A glutamate on a loop between two strands of the target sits where the antibody's heavy and light chains meet. The target is a WYL domain-containing protein from Rossellomorea marisflavi, and the binder is an antibody Fv. Nothing here comes from experiment: structures and binding effects alike are computed predictions.

Target sequence: MKLIALSQNEGIKIDIIYFDGESFTKRKILVHHFTEQTVDAYCYLRKAPRTFKTDGILAVSLDSHSLEERSG

Starting design: VH: QVQLVQSGGEVKKPGASVKVSCKASGYDFLNNIMSWVRQAPGQGLEWMGWIYPGTARAKYAQKVQGRVSMTIDTHTSTANMELRSLRSDDTAVYYCAKIPKLTNDPDAPTNMYVWGQGTTVTVSS VL: DVVMTQSPLSLPVTLGQPASISCRSSQSLLDSEGIQYLSWFQQRPGQSPRRLIYKGSNRASGVPDRFSGSGSGTDFTLKISRVEAEDVGVYYCMQNLNGTFTFGGGTKVEIK

In silico complex, binder last:
């Protein structure tokens, strides 16, 4: 939850490993709002807003590419 | 080739615990969810839970919540399911099953379920 | 909890004839993106289960095209267009919405 809060508060993209019961995916997101049960975020994989269930978030990591955006 | 090989059958008394092991080979163990399903004699399939080996995060079926623990040994690529406080109605064949692998495409085919051979657990007094 | 109800419980069929199995869920299995969280499994006598259909209607790899899944929301059907001897076994539907899994009670297909 620390990285989810960081994404919301600092506008930082994060990576999640997400399982919805069928699809098992890595997604890059920017968090708008979260509760104990849900995370409302922009999903860069879908290029759209999405609500994620907290129970389905299996891992969270910092997007190292956000630190390197100017190199290109 | 993908293969799941389970531990041998067990006979237990009520109140005991059982641990069923599932050794995986032929795929990326850390990036595939492992599910556990049981089947009582002459009965249907009953989901018990799944575990993600990458972080050991698990979700359990409500019916067995509090009595089941699912763990991972990453060194041996082995998933373990422990069921405690056994009752006679826990008598079943216990299966592990590999769920589709991690992908960056949520529209990718999710068709690959691979099942272990099953482990018979008999609980009798 | 989601309740999954299959019918019939037993289905005697003649080789070469069609077979149809029904599955009903107590709540909709359709998400906002149009994904149906419904799978069909086959269990031949003495064997581990095998997934036939996922996401309501998609055939899994290696599954013959005589198997098809249809339906939406709460009502789903598995069809076998022409039953073969190898199709004997028990068929289960399973919901997997929101990362919890529930199997139906099963339908036993037998050749008469």
């Amino acid at each position: 939850m620390k990285l989810i809060a960081l994404s919301q508060n600092e506008g930082i993209k994060i990576d999640i490993i997400y399982f919805d019961g069928e699809s098992f995916t890595k997604r890059k997101i920017l968090v708008h709002h979260f509760t104990e049960q849900t995370v409302d975020a922009y999903c860069y994989l879908r290029k759209a807003p999405r609500t994620f269930k907290t129970d389905g978030i299996l891992a969270v990591s910092l997007d190292s590419h956000s630190l390197e955006e100017r190199s290109g | 080739q993908v293969q799941l090989v389970q531990s041998g059958g067990e006979v237990k008394k009520p109140g005991a615990s059982v641990k069923v092991s599932c050794k995986a080979s032929g795929y990326d163990f850390l990036n595939n969810i492992m599910s556990w399903v049981r089947q009582a004699p002459g009965q249907g399939l009953e989901w018990m839970g799944w575990i993600y080996p990458g972080t050991a995060r698990a979700k359990y079926a409500q019916k067995v919540q509090g009595r089941v623990s699912m763990t991972i040994d990453t060194h041996t690529s082995t998933a373990n399911m422990e069921l405690r406080s056994l009752r006679s109605d826990d008598t079943a064949v216990y299966y592990c099953a590999k769920i589709p692998k991690l992908t960056n495409d949520p529209d990718a085919p999710t068709n690959m379920y691979v099942w272990g051979q099953g482990t018979t657990v008999t609980v009798s007094s | 909890d989601v309740v999954m109800t299959q019918s019939p419980l037993s289905l005697p069929v003649t080789l070469g004839q069609p077979a149809s199995i029904s599955c009903r869920s107590s709540q909709s299995l359709l998400d906002s993106e149009g994904i149906q969280y419904l799978s069909w499994f086959q269990q031949r006598p003495g064997q581990s289960p095998r997934r036939l259909i996922y996401k309501g209607s998609n055939r899994a790899s290696g599954v013959p095209d005589r198997f098809s899944g249809s339906g939406s929301g709460t009502d789903f059907t598995l069809k076998i267009s022409r039953v073969e001897a190898e199709d004997v076994g028990v068929y289960y539907c399973m919901q997997n919405l929101n990362g919890t899994f529930t199997f139906g009670g099963g339908t036993k297909v037998e050749i008469k």

Binder residues carry H: or L: for the heavy or light chain and are numbered sequentially along each, while target residues have no prefix. The glutamate, E22, shares its loop with D20 and G21. Beside it, I17, F19, F24 and L58 form a hydrophobic face, and R46 and R50 add positive charge nearby. Each step mutates the parent, the best design so far.

## Step 1: CDR-H2, H3 and L3

The mutations are T to F at position H:55, P to D at H:106, N to Y at L:96 and N to W at L:98. Computed binding goes down sharply, and the parent stays. In the parent, H:T55 hydrogen-bonds to the L58 backbone, H:P106 rests against T25, R27, L45 and R46, and L:N96 hydrogen-bonds to G21 and E22. Large rings may not fit where small polar groups do, but the variant has no reliable pose to inspect.

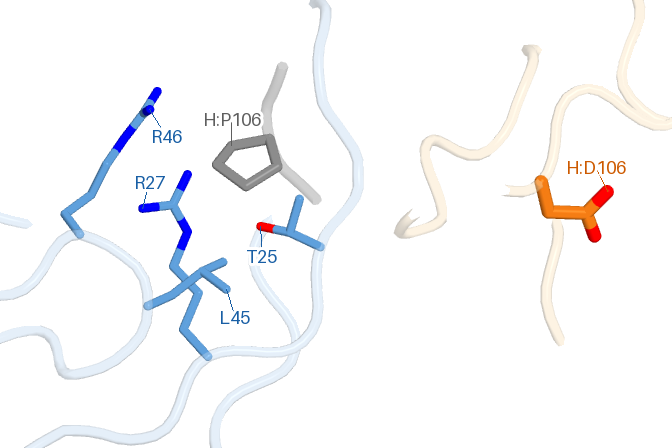
P to D at H:106 is overlaid on the parent's pose, with the old side chain gray, the new one orange and target residues T25, R27, L45 and R46 blue. Throughout, dashed lines are the polar contacts of just the one model drawn; the text counts only contacts that most of the models share.

## Step 2: Along CDR-H3

With N to T at position H:104, T to S at H:110, N to D at H:111 and Y to E at H:113, the design is predicted to bind far more weakly and is dropped. Of the original residues, only H:T110 makes a firm contact, hydrogen-bonding to E22. New acids might disturb CDR-H3 or repel the acidic target loop, though the uncertain pose leaves this open.

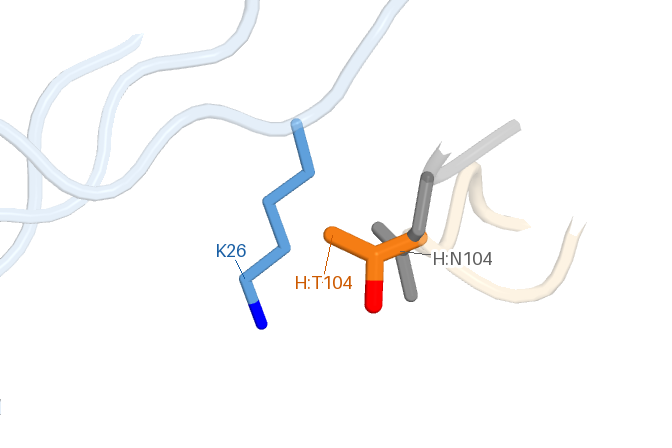
N to T at H:104 is shown beside K26.

## Step 3: Related side chains

Y to F at position H:52, L to F at H:102 and L to V at L:97 make the modelled interaction much weaker, and none is kept. H:Y52 and H:L102 both lie on I17 and F24, whereas L:L97 only grazes D20. The variant cannot be placed confidently, which suggests that this face demands shape as well as hydrophobicity.

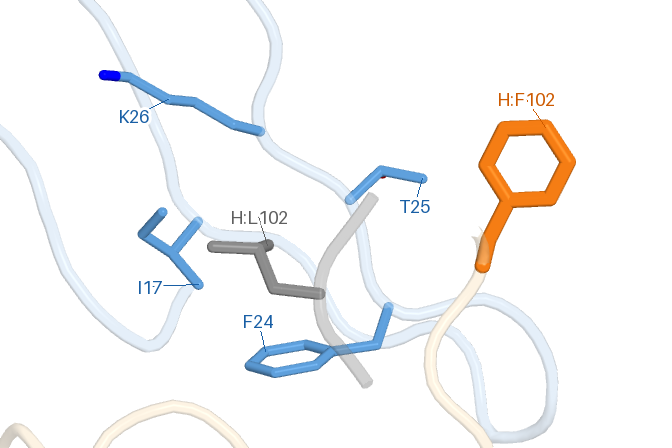
L to F at H:102 is overlaid on the parent's pose near I17, F24, T25 and K26.

## Step 4: CDR-H1, H2 and L1

Together, I to V at position H:33, R to K at H:57 and Y to D at L:37 are expected to reduce affinity greatly, so the parent stands. H:I33 covers F19, F24 and L58, H:R57 hydrogen-bonds to the I57 backbone, and L:Y37 lies against D20 and E22. No dependable pose emerges, but an aspartate beside those acids is a plausible liability.

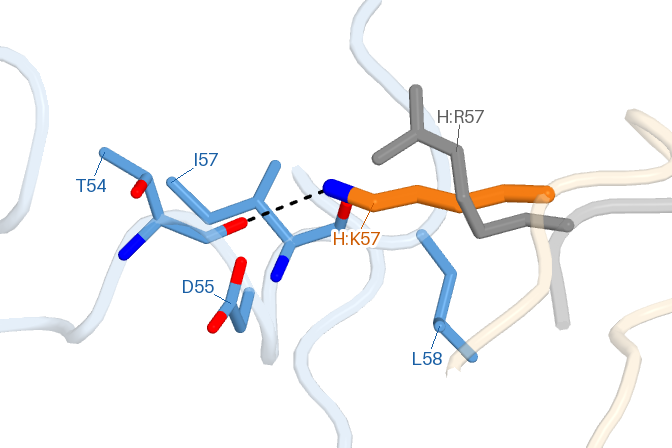
R to K at H:57 is shown with T54, D55, I57 and L58.

## Step 5: CDR-H3 and L1

The mutations are P to Q at position H:100, N to E at H:111 and E to D at L:33. Computed binding goes up, and this variant becomes the parent.

Where proline only brushes F24, H:Q100 fits against F19, E22 and F24 and hydrogen-bonds to both the backbone and side chain of E22. Glutamine's reach and polar tip seem suited to this border between aromatic face and acidic loop. That is the likeliest source of the gain, although it is not isolated. H:E111 makes no steady contact, and L:D33 gives up the glutamate's salt bridges to R46 and R50 while sitting near the like-charged D20. Elsewhere, L:Y54 gains packing on E22, H:T110 loses it, and H:I33 leaves L58.

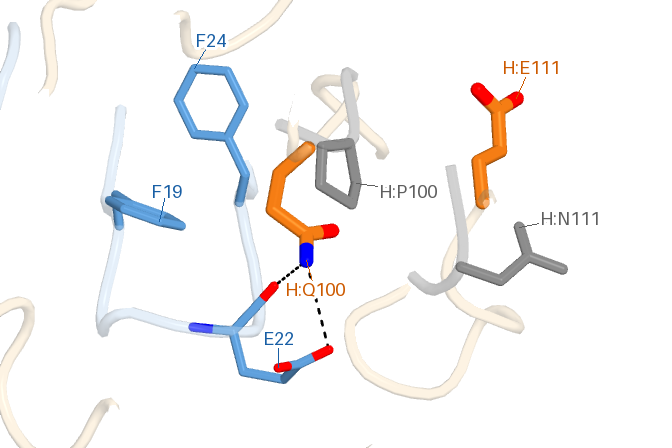
P to Q at H:100 and N to E at H:111 are shown with F19, E22 and F24.

## Step 6: Aliphatic side chains

Y to I at position H:52, L to I at H:102, N to I at H:104 and G to A at L:99 weaken the modelled interaction severely and are discarded. With no trustworthy pose, the cause is unclear. Beta-branched isoleucines may fit I17 and F24 poorly, or alanine may strain the backbone hydrogen bond between L:G99 and D20.

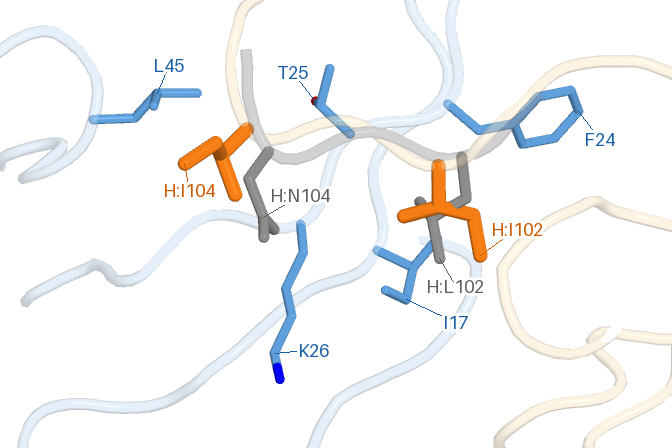
L to I at H:102 and N to I at H:104 appear with I17, F24, T25, K26 and L45.

## Step 7: CDR-H1 and H3

After I to L at position H:33, Q to H at H:100, N to Y at H:104 and E to N at H:111, computed binding is about the same, and the parent is retained. H:L33 still covers F19 and F24. H:H100 preserves the packing and the bond to E22's backbone, though not to its side chain. New contacts, H:Y104 with K26 and L:D31 with K53, may offset the loss of H:T55's bond to L58 and L:F101's packing on G21.

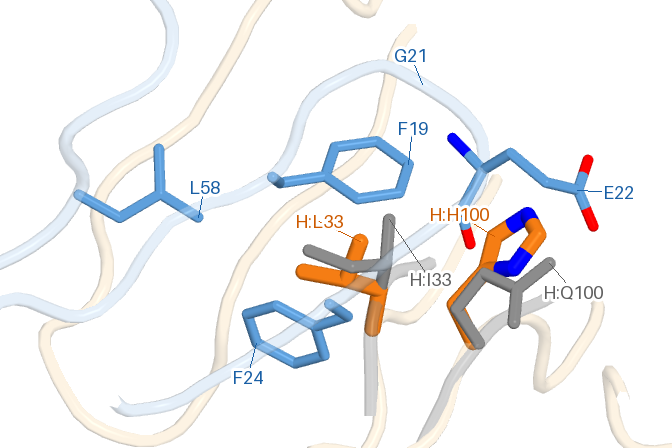
Q to H at H:100 and I to L at H:33 appear with F19, G21, E22, F24 and L58.

## Step 8: CDR-H2 and H3

A variant with Y to D at position H:52, R to S at H:57 and N to D at H:104 is predicted to bind much more weakly and is set aside. H:Y52 and H:R57 both cover L58 in the parent. The new pose is unresolved, but short polar replacements probably leave the hydrophobic face poorly covered.

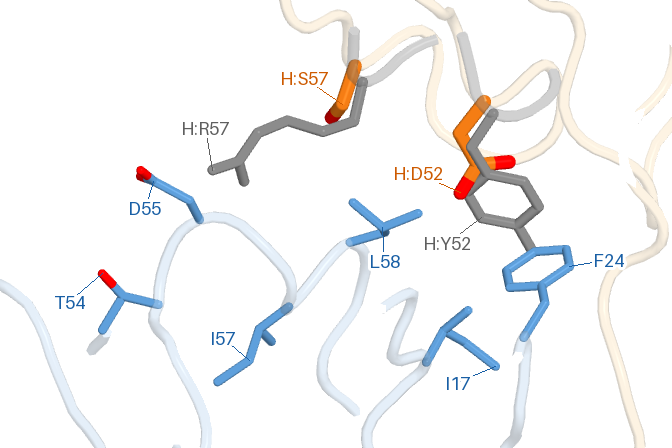
Y to D at H:52 and R to S at H:57 are overlaid on the parent's pose near I17, F24, I57 and L58.

## Step 9: CDR-H3, L1 and framework

N to Y at position H:104, D to R at H:105, D to G at L:33 and Y to H at L:54 leave predicted affinity essentially unchanged, so the parent stays. H:Y104 reaches K26, H:R105 only skims T25, glycine removes the charge near D20, and L:H54 hydrogen-bonds to E22. In an apparent trade, H:P106 and H:D107 lose R46, and H:Q100 loses its bond to the E22 side chain.

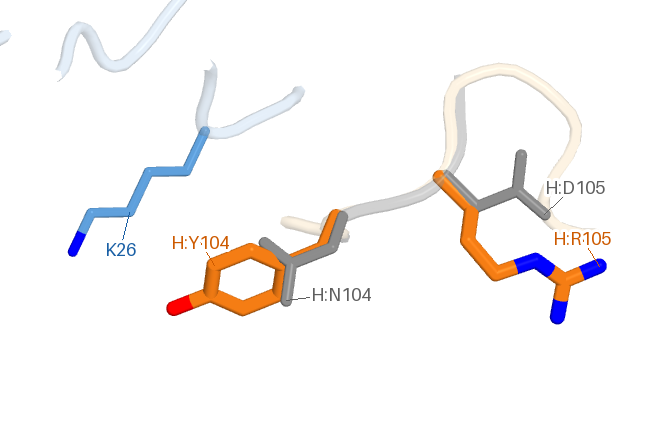
N to Y at H:104 and D to R at H:105 are shown with K26.

## Step 10: Charges and a methionine

With R to E at position H:57, Q to M at H:100 and G to R at L:99, computed binding falls steeply, and the variant is dropped. The parent's residues hydrogen-bond to the target backbone at I57, E22 and D20, respectively. Glutamate and methionine side chains cannot donate such bonds, and arginine may crowd the glycine site, but no reliable pose confirms this.

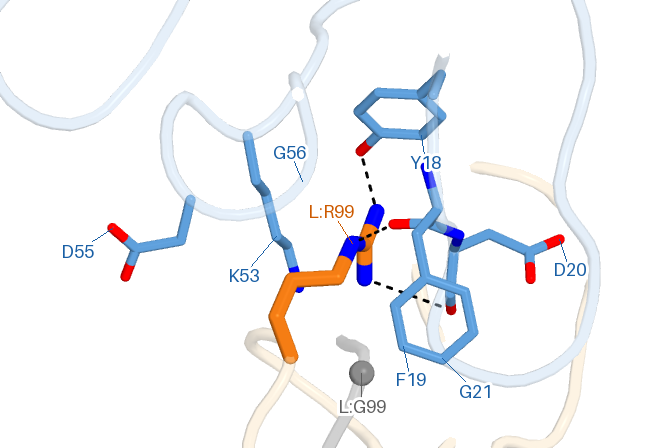
G to R at L:99 is shown among target residues including F19, D20, G21 and K53.

## Step 11: CDR-H3, L1 and L3

The modelled interaction gets far weaker with K to V at position H:101, P to H at H:106, S to K at L:39 and N to E at L:98, and the parent stands. H:P106 sits against L45 and R46, and the L:N98 backbone pairs with D20, while the other residues touch the target only lightly. Glutamate near D20 could be repulsive, though the variant's placement is too uncertain to tell.

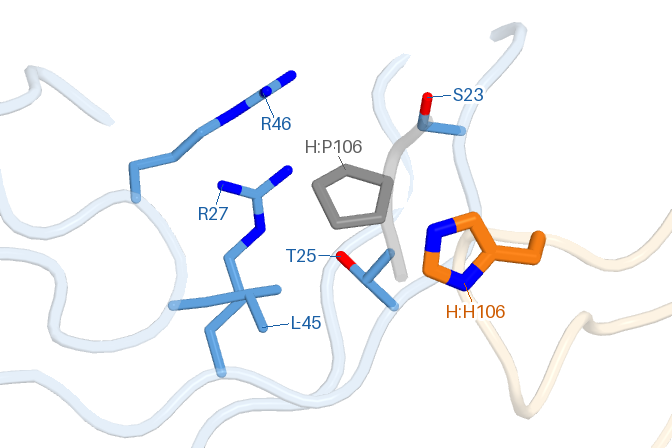
P to H at H:106 is overlaid on the parent's pose near S23, T25, R27, L45 and R46.

## Step 12: CDR-H3, L1 and L2

Q to P at position H:100, I to N at L:35 and A to L at L:60 are expected to reduce affinity greatly and are not kept. Proline loses glutamine's hydrogen bonds and merely grazes E22 and F24. H:I33 regains L58, but H:Y52 loses I17, H:T103 its backbone bond to K26, and L:F101 its contact with G21. Neither mutated light-chain position steadily touches the target, which points to H:100 as the probable cause.

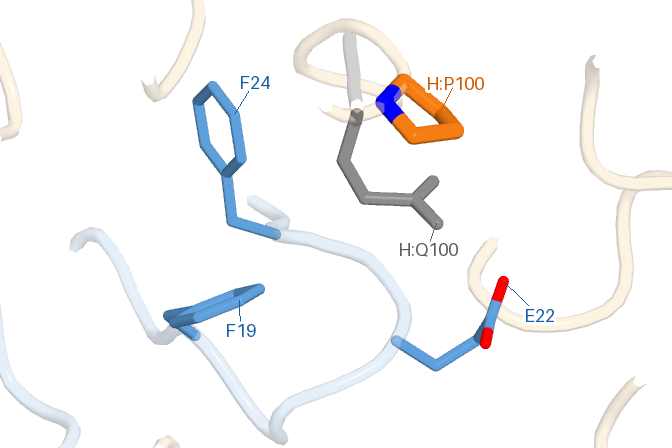
Q to P at H:100 is shown with F19, E22 and F24.

## Step 13: CDR-H3, L3 and framework

This step makes P to Y at position H:106, Y to K at L:54, N to E at L:96 and N to W at L:98. Computed binding drops sharply, leaving the parent in place. L:Y54 and L:N96 both engage E22, so an acid at L:96 would plausibly repel it, and tyrosine may be too large for proline's place by L45. No confident structure separates these effects.

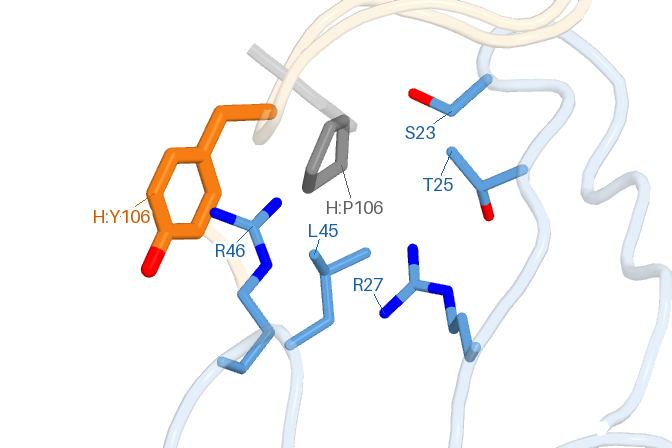
P to Y at H:106 is overlaid on the parent's pose near S23, T25, R27, L45 and R46.

## Step 14: CDR-H1, H3 and L3

Carrying N to W at position H:32, L to N at H:102 and N to H at L:98, the design is predicted to bind far more weakly and is discarded. H:N32 only skims F24, and L:N98 binds through its backbone, but H:L102 nestles among I17, F24, T25 and K26. A polar amide probably suits that site poorly, although the pose is undetermined.

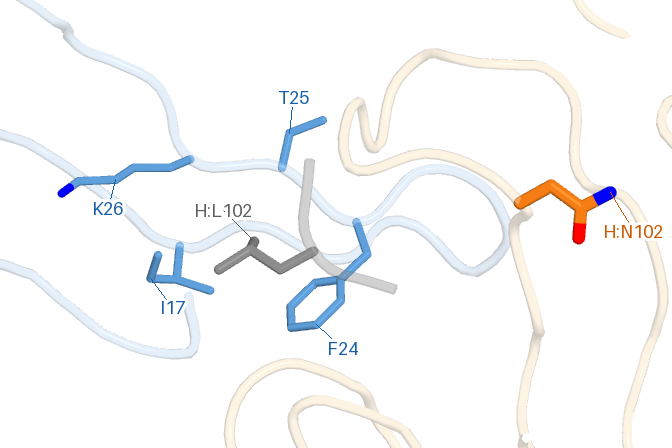
L to N at H:102 is overlaid on the parent's pose near I17, F24, T25 and K26.

## Step 15: CDR-H3 and L2

With N to T at position H:104, T to S at H:110, M to K at H:112 and A to D at L:60, the design is predicted to bind more tightly and becomes the parent. The contacts do not explain why. H:T104 remains marginal, H:K112 and L:D60 have no steady target partner, and both H:110 and H:100 lose hydrogen bonds to the E22 side chain. The first two mutations also occur in step 2, so that loss probably reflects their companions or the earlier parent.

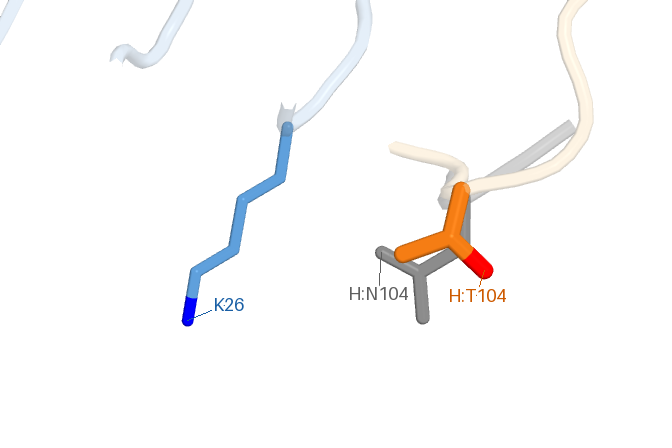
N to T at H:104 is drawn with K26.

## Step 16: H:102 and CDR-L1

L to D at position H:102, D to T at L:33 and Y to F at L:37 make the modelled interaction much weaker and are dropped. In this parent, L:D33 forms a salt bridge with R50, and L:Y37 hydrogen-bonds to D20. The mutations remove the groups responsible and put a charge where leucine meets I17 and F24. Any of these could contribute, as no reliable pose results.

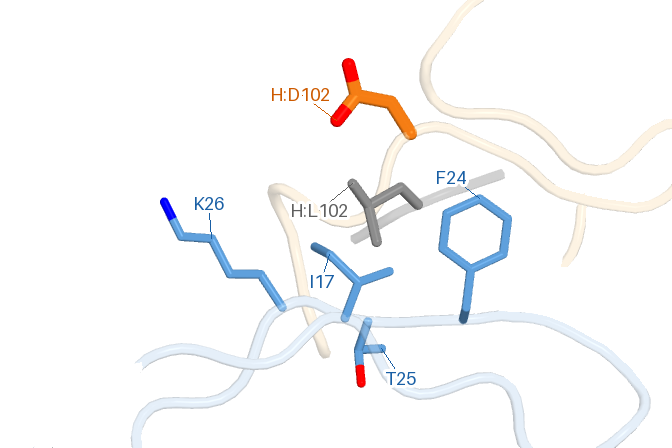
L to D at H:102 is shown with I17, F24, T25 and K26.

## Step 17: Around E22

Following S to T at position H:110, Y to F at L:37 and S to A at L:39, computed binding holds roughly level, and the parent stays. H:T110 regains its bond to E22 as H:Q100 loses its own to that backbone. L:A39 has no steady contact, and L:D33 no longer crowds D20. L:F37 keeps the ring packing without the hydroxyl bond, which makes H:D102 the stronger suspect in step 16.

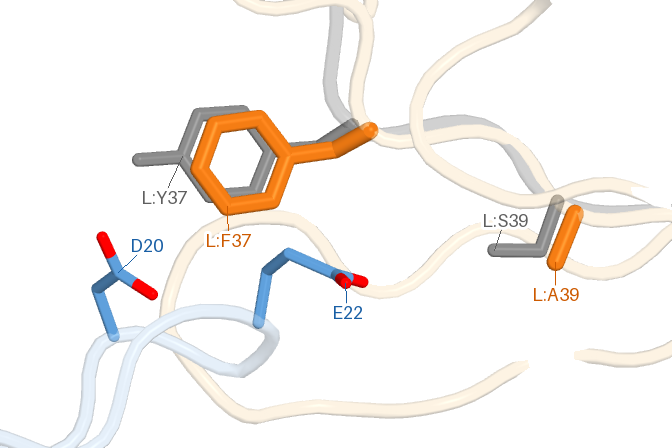
Y to F at L:37 and S to A at L:39 appear with D20 and E22.

## Step 18: Pairs in CDR-H3 and L1

Q to H at position H:100, S to T at H:110, D to E at L:33 and Q to N at L:36 have little effect on expected affinity and are not adopted. Histidine reproduces glutamine's packing and its bond to the E22 backbone. H:T110 only brushes E22, and L:N36 has no steady partner. L:E33 bridges to R46 as well as R50 and avoids D20, yet the set brings no net gain.

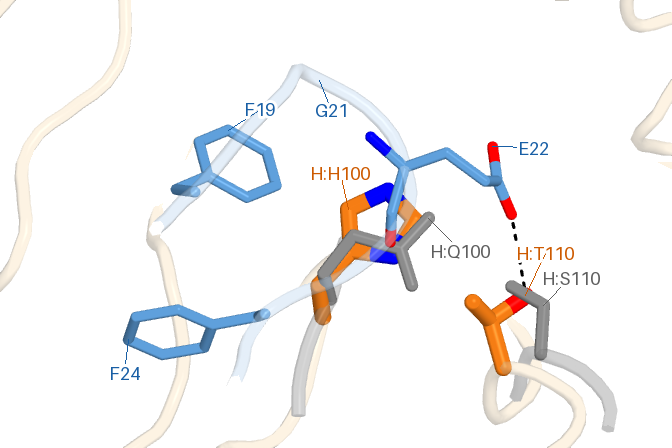
Q to H at H:100 and S to T at H:110 appear with F19, G21, E22 and F24.

## The resulting design

The best design comes from step 15 and is predicted to bind far more tightly than the start. It carries H:Q100, H:E111 and L:D33 from step 5, plus H:T104, H:S110, H:K112 and L:D60.

Final design: VH: QVQLVQSGGEVKKPGASVKVSCKASGYDFLNNIMSWVRQAPGQGLEWMGWIYPGTARAKYAQKVQGRVSMTIDTHTSTANMELRSLRSDDTAVYYCAKIQKLTTDPDAPSEKYVWGQGTTVTVSS VL: DVVMTQSPLSLPVTLGQPASISCRSSQSLLDSDGIQYLSWFQQRPGQSPRRLIYKGSNRDSGVPDRFSGSGSGTDFTLKISRVEAEDVGVYYCMQNLNGTFTFGGGTKVEIK

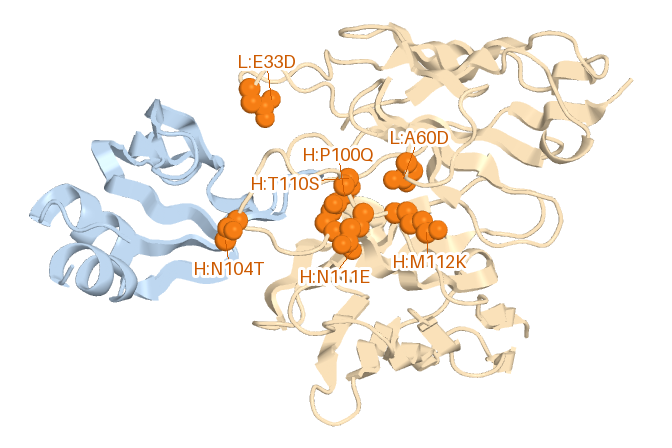
The final complex shows the target in pale blue and the binder in pale orange, with side chains that differ from the start as orange spheres.

## What the target wants

The predictions favor close nonpolar cover of I17, F19, F24 and L58, supplied by isoleucine or leucine at H:33, H:W50, H:Y52, H:L102 and L:F101. At H:100 they favor glutamine or histidine, which can lie against the phenylalanines while donating a hydrogen bond to E22's backbone. The acidic loop is best met by a ring at L:37 and by polar or basic partners such as L:N96, L:R51 and L:K55. H:T55, H:R57, H:T103, L:N98 and L:G99 hold the target's backbone, while H:K59 and H:D107 pair with D55 and R46.

The models argue against proline at H:100, polar residues on the hydrophobic face, and acids at L:37 or L:96. Every variant altering H:52, H:57, H:102, H:106, L:96, L:98 or L:99 is predicted to bind far more weakly, though always alongside other mutations, so these positions call for caution without being proven essential. H:104, H:110 and L:33 appear to leave more room for variation.